# Side-chain replacements in a minibinder for a Trametes EF-hand protein

The target is an EF-hand domain-containing protein from Trametes.

Target sequence: MSFYLKHRNFKVMASIFKISTGDRHSIRWEDFVHTMSALGFRYSTNKGSQRTFKPRRSELKPNFRCHEERQLDAYRQDVIAPKLTAHFGWTASSFKLKQ

Starting binder sequence: MKKLLKFLKSKEFAKEFKKIVWKLLEQAAKEAGDDPEAALKAMAEVLIRVVKAFPEEVRAKQVDILDDVYMPFKKAFMKKQKKKKKKKQ

Modelled complex:
């Protein structure tokens, strides 16, 4: 399944999954949350730094947990990408720029 | 392969795996020397290599365990770096 994302959200996923050379950039937490909402996730804040993303329409998919940081640098993104792949099967090819 | 997957999901494995990961992170940070940027890169690379070593069937659970070890380790590492800077002044 492919997601068609507006530019703002596509830039976030393009950075995380290194879709094209030069796509990598620091990501504000708020922009990551906005992108996950566009991908169909509800966002809730838990105690501490733990945050939860729950698919709105998936009865069988697990919640995705991720620690909040003000900025997600390149190395944090390198850890987040395989988490997303392991939970949802997402890869660089899962995301397309909405024309 | 079923017996291996069952063991990898067990609480017994999770306890030992966390200890091993913590030591791998310590090794990576030590080998990077006094460069915090190089240490952060090395620690992320450890997590990526370890994730790839697991069968896909258990990867989601193991990645969550890895991240739950990484974040406290990173916080402790950054706290130590601030303490070192203060001591050198």
């Amino acid at each position: 399944m492919s997601f068609y994302l507006k530019h703002r959200n596509f830039k976030v996923m393009a950075s995380i999954f290194k879709i094209s050379t030069g796509d990598r950039h620091s990501i504000r937490w708020e922009d990551f949350v906005h992108t996950m909402s566009a991908l169909g996730f509800r966002y809730s804040t838990n105690k501490g730094s733990q945050r939860t993303f729950k698919p709105r329409r998936s009865e069988l998919k697990p919640n995705f947990r991720c620690h909040e940081e003000r900025q997600l640098d390149a190395y944090r993104q390198d850890v987040i990408a395989p988490k997303l792949t392991a939970h949802f099967g997402w890869t660089a090819s899962s995301f397309k720029l909405k024309q | 392969m079923k017996k291996l997957l069952k063991f990898l999901k067990s609480k017994e494995f999770a306890k030992e795996f966390k200890k091993i990961v913590w030591k791998l992170l310590e090794q990576a940070a030590k080998e990077a020397g006094d460069d915090p940027e190089a240490a952060l890169k090395a620690m992320a690379e450890v997590l990526i290599r370890v994730v790839k070593a697991f069968p896909e069937e258990v990867r989601a659970k193991q990645v969550d365990i890895l991240d739950d070890v990484y974040m406290p380790f990173k916080k402790a590492f950054m706290k130590k770096q601030k303490k070192k800077k203060k001591k050198k002044q």

All structures and binding effects here are model predictions, and experiments might show something different.

## Helix 3 beside target Tyr75

Should the binder carry p.Glu37Gln, its predicted affinity holds about steady. Binder Glu37 hydrogen-bonds to target Tyr75 and rests against it, whereas glutamine only grazes it, so that bond seems to contribute little. The starting design remains the baseline, the best design so far, on which each variant is built.

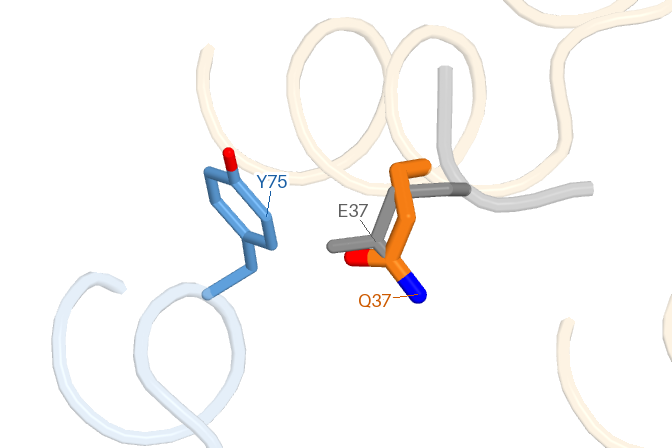
The p.Glu37Gln replacement beside target Tyr75, with the old side chain gray, the new one orange and the target's residues blue. Here and below, any dashes link polar atoms that lie close in one sampled model; some don't hold up in repeat predictions, and the text doesn't count them.

For p.Glu37Tyr, the predicted binding outlook is neutral. Tyrosine keeps both the hydrogen bond and the packing with target Tyr75, but its aromatic ring brings no evident benefit, and the baseline stands.

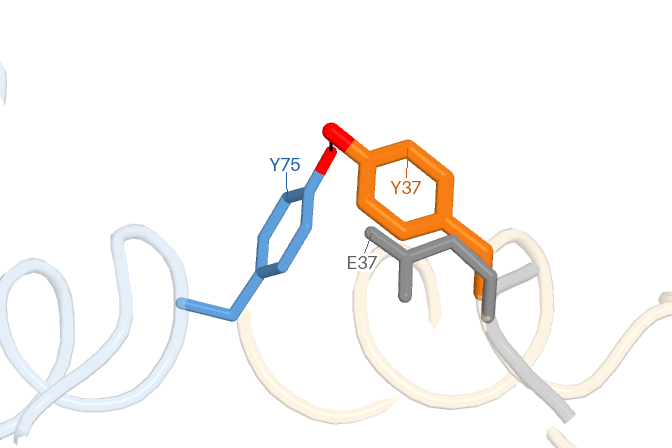
The p.Glu37Tyr replacement beside target Tyr75.

The modelled interaction of the variant pairing p.Glu37Val with p.Lys75Asn roughly keeps the baseline's strength. Val37 only brushes target Tyr75, and binder Ala44 stops packing against that ring. On helix 4, binder position 75 gives up its faint contact with target Ser49. These losses appear tolerable, but neither replacement is kept.

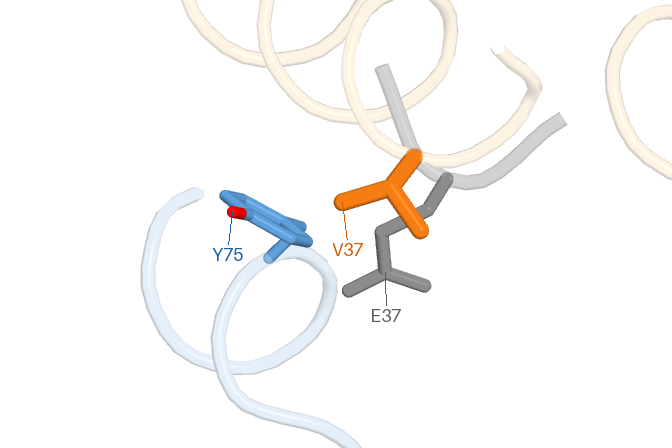
The p.Glu37Val replacement beside target Tyr75.

## Helix 4 and the target's charged surface

Toward the target, the p.Asp64Tyr variant is predicted to be a far worse binder than the baseline. Binder Asp64 forms a salt bridge with target Lys83 and a hydrogen bond with target His87. With tyrosine, the binder cannot be placed reliably, plausibly because a bulky, neutral ring cannot stand in for a compact carboxylate.

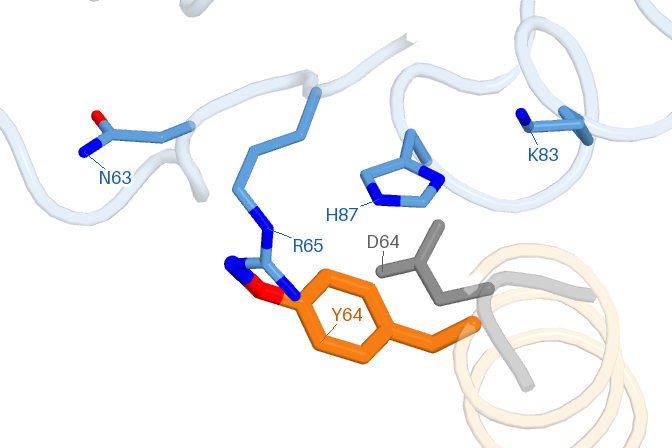
The p.Asp64Tyr replacement among target Asn63, Arg65, Lys83 and His87.

If p.Lys74Arg is applied to the binder, binding is expected to go up. Lysine pairs with target Glu69, while arginine forms salt bridges with both Glu69 and Asp73 of the target. Its broad guanidinium group probably spans these acids better than lysine's amine can. This variant becomes the baseline.

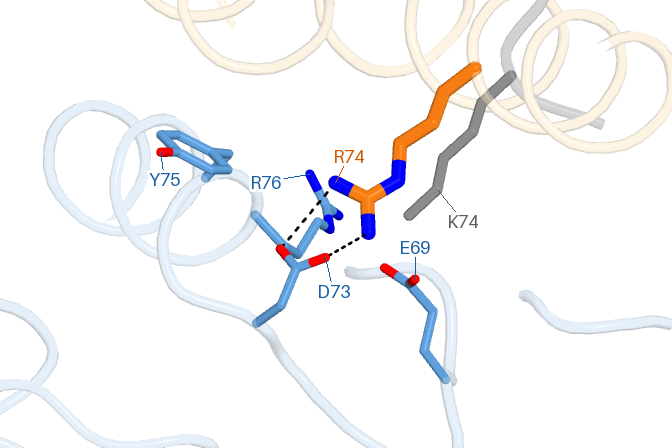
The p.Lys74Arg replacement among target Glu69, Asp73, Tyr75 and Arg76.

Should the binder carry p.Ala60Gln and p.Asp68Asn, its predicted affinity falls sharply. In the baseline, binder Ala60 nestles against target Ala86 and His87, and binder Asp68 forms a salt bridge with target Arg65. The variant has no dependable modelled position. Crowding at 60, the lost charge at 68, or both could be responsible.

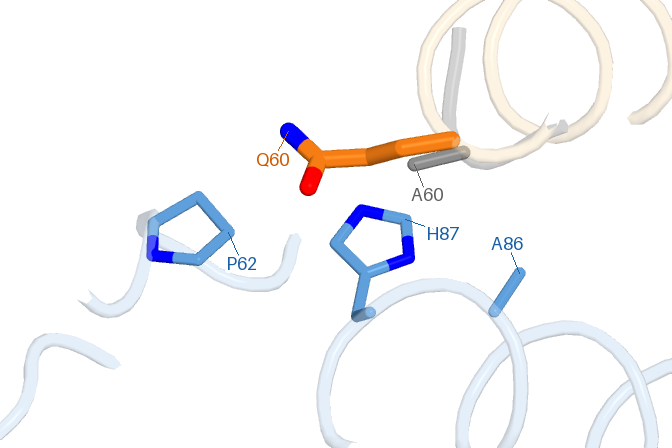
The p.Ala60Gln replacement near target Pro62, Ala86 and His87.

For p.Ala60Gly with p.Arg74Lys, the computed binding outlook is strongly negative. No trustworthy arrangement of the complex emerges. Lysine undoes the change that reached target Asp73, yet the starting design docks with lysine there, so glycine probably adds harm of its own. It removes the methyl group that meets target Ala86 and His87, and it tends to loosen helices.

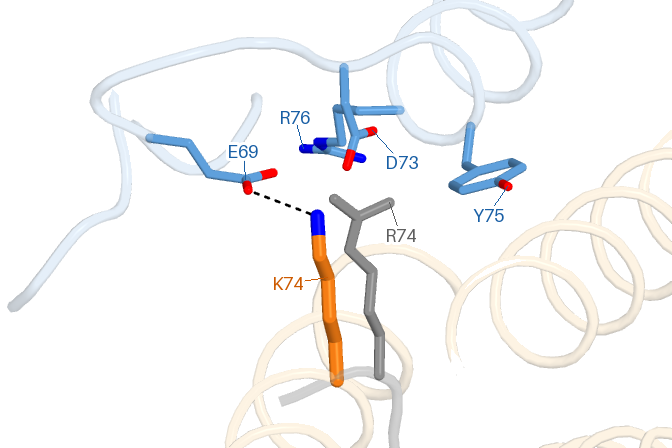
The p.Arg74Lys replacement among target Glu69, Asp73, Tyr75 and Arg76.

The modelled interaction of the variant combining p.Asp68Ser and p.Met71Asn loses much of the baseline's strength. Binder Asp68 normally pairs with target Arg65, while binder Met71 lies across target His67, Glu69 and Arg76. The variant's placement is uncertain. Short, neutral side chains would supply neither the charge nor the long packing surface, though their effects cannot be separated.

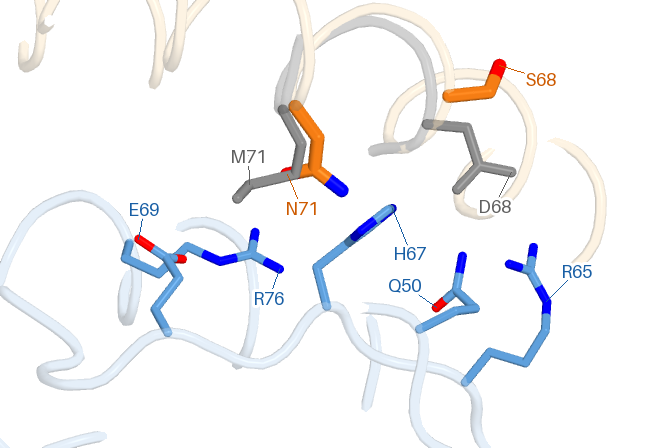
The p.Met71Asn and p.Asp68Ser replacements, laid onto the earlier design's pose, near target Gln50, Arg65, His67, Glu69 and Arg76.

The p.Val63Leu variant is predicted to be about as good a binder as the baseline. Valine packs against target Lys83, and leucine also reaches target Pro82. The site seems to accommodate a somewhat larger hydrophobic group without rewarding it, so Val63 stays.

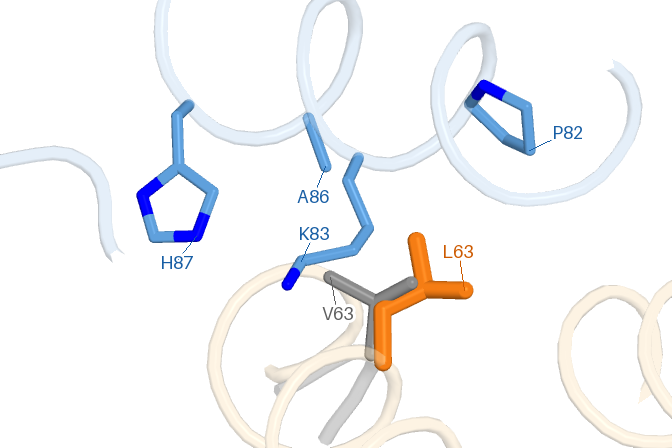
The p.Val63Leu replacement near target Pro82, Lys83, Ala86 and His87.

If p.Val63Gln and p.Asp68Glu are applied together, computed binding drops steeply. The model cannot settle on a binding mode. Glutamine puts a polar amide where valine meets target Lys83, while glutamate keeps the charge that pairs with target Arg65 but holds it farther out. Either could spoil the fit.

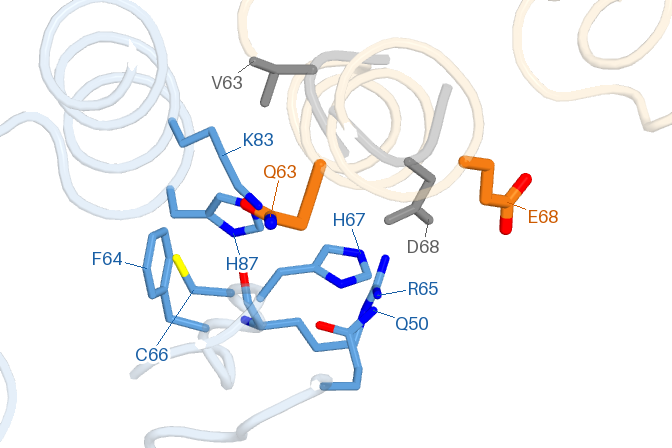
The p.Val63Gln and p.Asp68Glu replacements, laid onto the earlier design's pose, near target Gln50, Arg65, His67, Lys83 and His87.

## Helix 3 opposite target Asp78

Should the binder carry p.Glu37Gln and p.Ile48Val, its predicted affinity rises. Gln37 loses the hydrogen bond and most of the packing with target Tyr75. Where binder Ile48 presses against target Asp78, valine only skims Asp78 and nearby Pro82. Elsewhere, binder Arg74 gains packing against target Arg76.

Since p.Glu37Gln alone is neutral in the starting design, drawing hydrophobic bulk away from a charged target residue may be what helps, but p.Ile48Val is not tested alone. Both replacements enter the baseline.

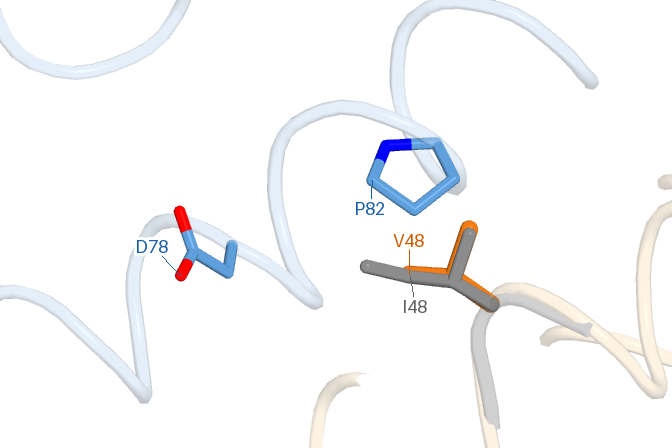
The p.Ile48Val replacement near target Asp78 and Pro82.

For p.Ala44Glu, the predicted binding outlook is strongly negative. Binder Ala44 lightly touches target Tyr75, Asp78 and Val79, and with glutamate no reliable complex emerges. A longer, acidic side chain may both crowd this spot and repel target Asp78.

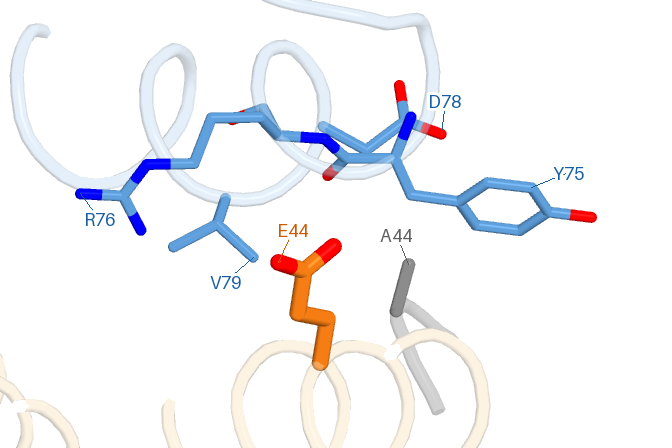
The p.Ala44Glu replacement among target Tyr75, Arg76, Asp78 and Val79.

## Along the target helix, from Arg76 to His87

The modelled interaction of the variant with p.Ala60Ser and p.Val63Ala is far weaker than the baseline's. Ser60 still meets target Ala86 and His87, and Ala63 still meets target Lys83, although binder Arg74 no longer packs against target Arg76. These contacts hardly explain so large a drop. Added polarity at 60 or reduced hydrophobic surface at 63 might contribute.

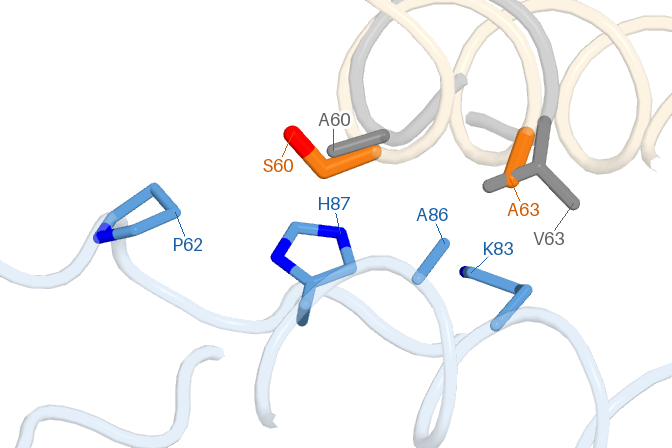
The p.Ala60Ser and p.Val63Ala replacements near target Pro62, Lys83, Ala86 and His87.

Toward the target, the p.Asp67Trp variant is expected to be a far worse binder than the baseline. Binder Asp67 forms salt bridges with target Arg76 and Lys83 and also packs against the latter. Tryptophan leaves the binder without a credible placement, probably because it puts a large, uncharged ring between these positive groups.

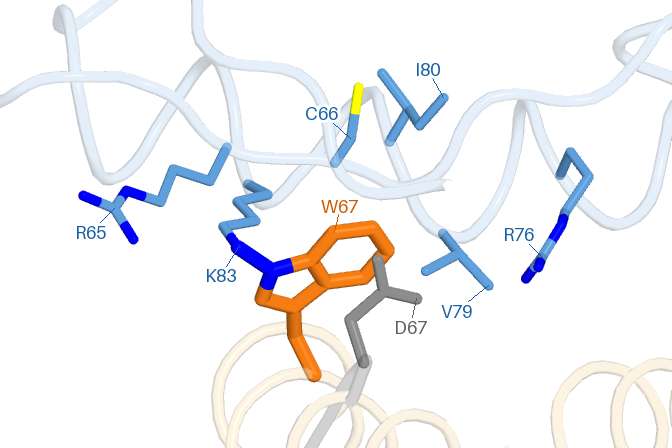
The p.Asp67Trp replacement among target Arg65, Arg76, Val79, Ile80 and Lys83.

If p.Ala60Trp is applied, predicted binding goes down heavily. Tryptophan keeps alanine's contacts with target Ala86 and His87 and adds target Pro62. However, binder Asp68 loses a hydrogen bond to target Gln50, and binder Arg74 loses its packing against target Arg76. The ring may nudge helix 4 out of place, so that a local gain costs contacts farther along.

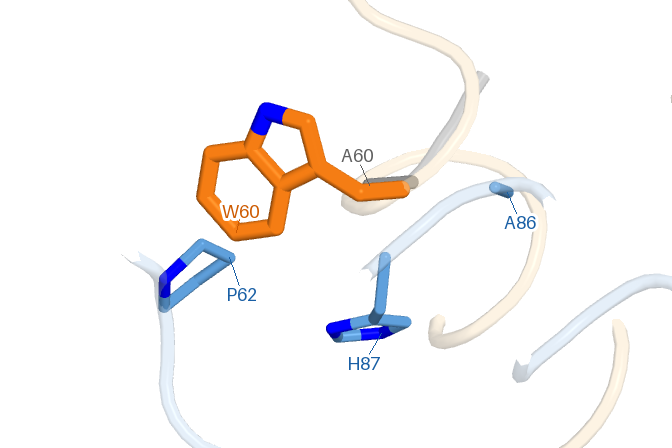
The p.Ala60Trp replacement near target Pro62, Ala86 and His87.

Should the binder carry p.Val48Thr and p.Arg74His, its computed affinity falls a long way. How this variant would sit is unclear. Histidine, shorter and mostly neutral, is unlikely to reproduce arginine's salt bridges with target Glu69 and Asp73 or its packing against target Arg76. Threonine adds a hydroxyl where valine skims target Asp78 and Pro82, and may share the blame.

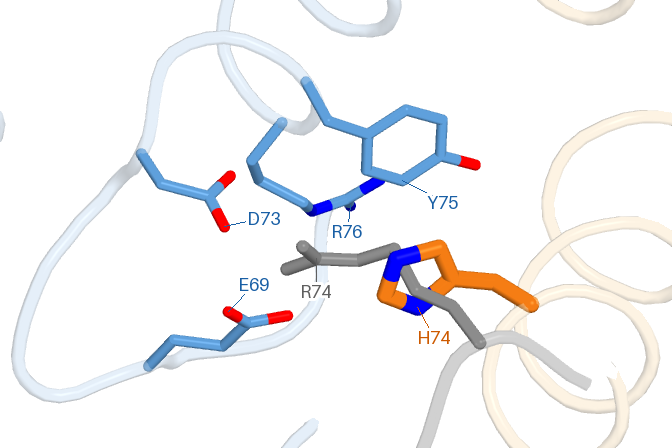
The p.Arg74His replacement among target Glu69, Asp73, Tyr75 and Arg76.

The modelled interaction of the p.Leu47Val variant gains strength over the baseline. Both side chains pack against target Val79 from helix 3, and binder Arg74 actually loses its packing against target Arg76. The contacts do not explain the gain, though a smaller residue might let the helices fit more comfortably. Val47 joins the baseline.

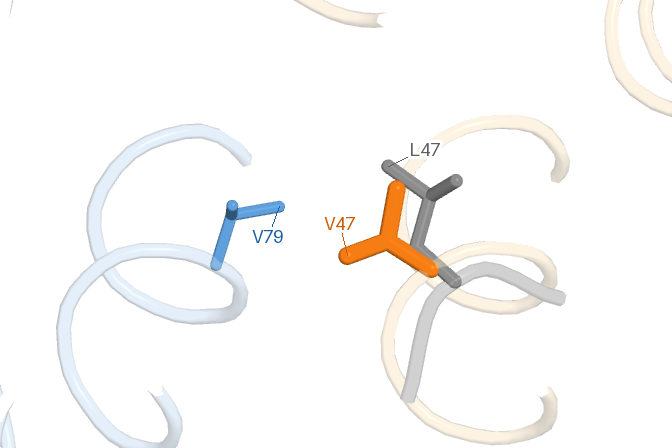
The p.Leu47Val replacement beside target Val79.

## Helix 2

For p.Glu12Lys, the predicted binding outlook is neutral. Neither side chain makes lasting contact with the target, which probably explains why reversing the charge matters so little. Binder Arg74 regains its packing against target Arg76 with no evident benefit, and the baseline stands.

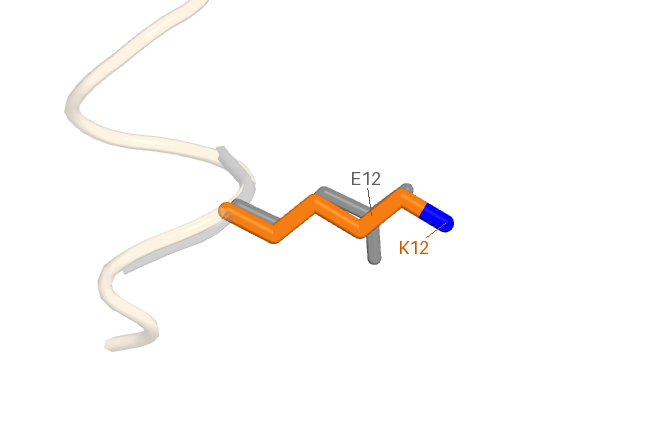
The p.Glu12Lys replacement, with no target residue close enough to be drawn.

## The whole interface

The best design carries p.Glu37Gln, p.Leu47Val, p.Ile48Val and p.Lys74Arg. It is predicted to bind far better than the start, and its interface is modelled with confidence.

Final binder sequence: MKKLLKFLKSKEFAKEFKKIVWKLLEQAAKEAGDDPQAALKAMAEVVVRVVKAFPEEVRAKQVDILDDVYMPFRKAFMKKQKKKKKKKQ

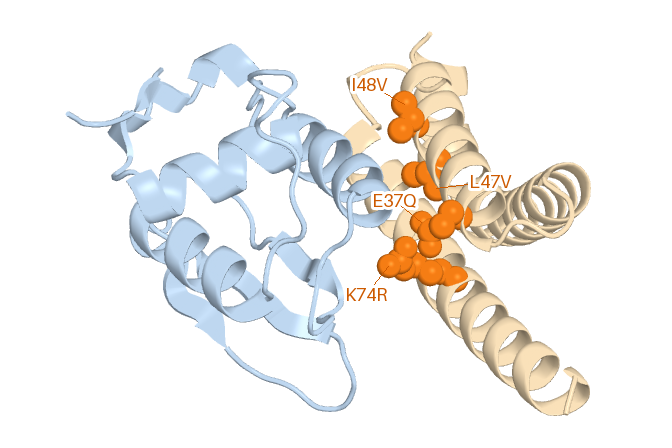
The final complex, with the target pale blue, the binder pale orange and the side chains that differ from the start as orange spheres.

On helix 4, the predictions favor charges that complement the target's. Short acids suit binder position 64 (facing target Lys83 and His87), 67 (target Arg76 and Lys83) and probably 68 (target Arg65 and Gln50), although 68 is only varied alongside other positions. Arginine is preferred at 74, where it reaches target Glu69 and Asp73. Among these charges, the favored packing residues are alanine at binder position 60, valine or leucine at 63 and, less certainly, methionine at 71.

On helix 3, the predictions favor modest nonpolar side chains: alanine at 44, valine at 47 and probably valine at 48. Binder Leu40, Lys41 and Ala44 cover target Tyr75, while position 37 tolerates varied chemistry. The predictions argue against aromatic bulk at binder positions 60, 64 and 67, against glutamate at 44, and against giving up the salt bridges of helix 4.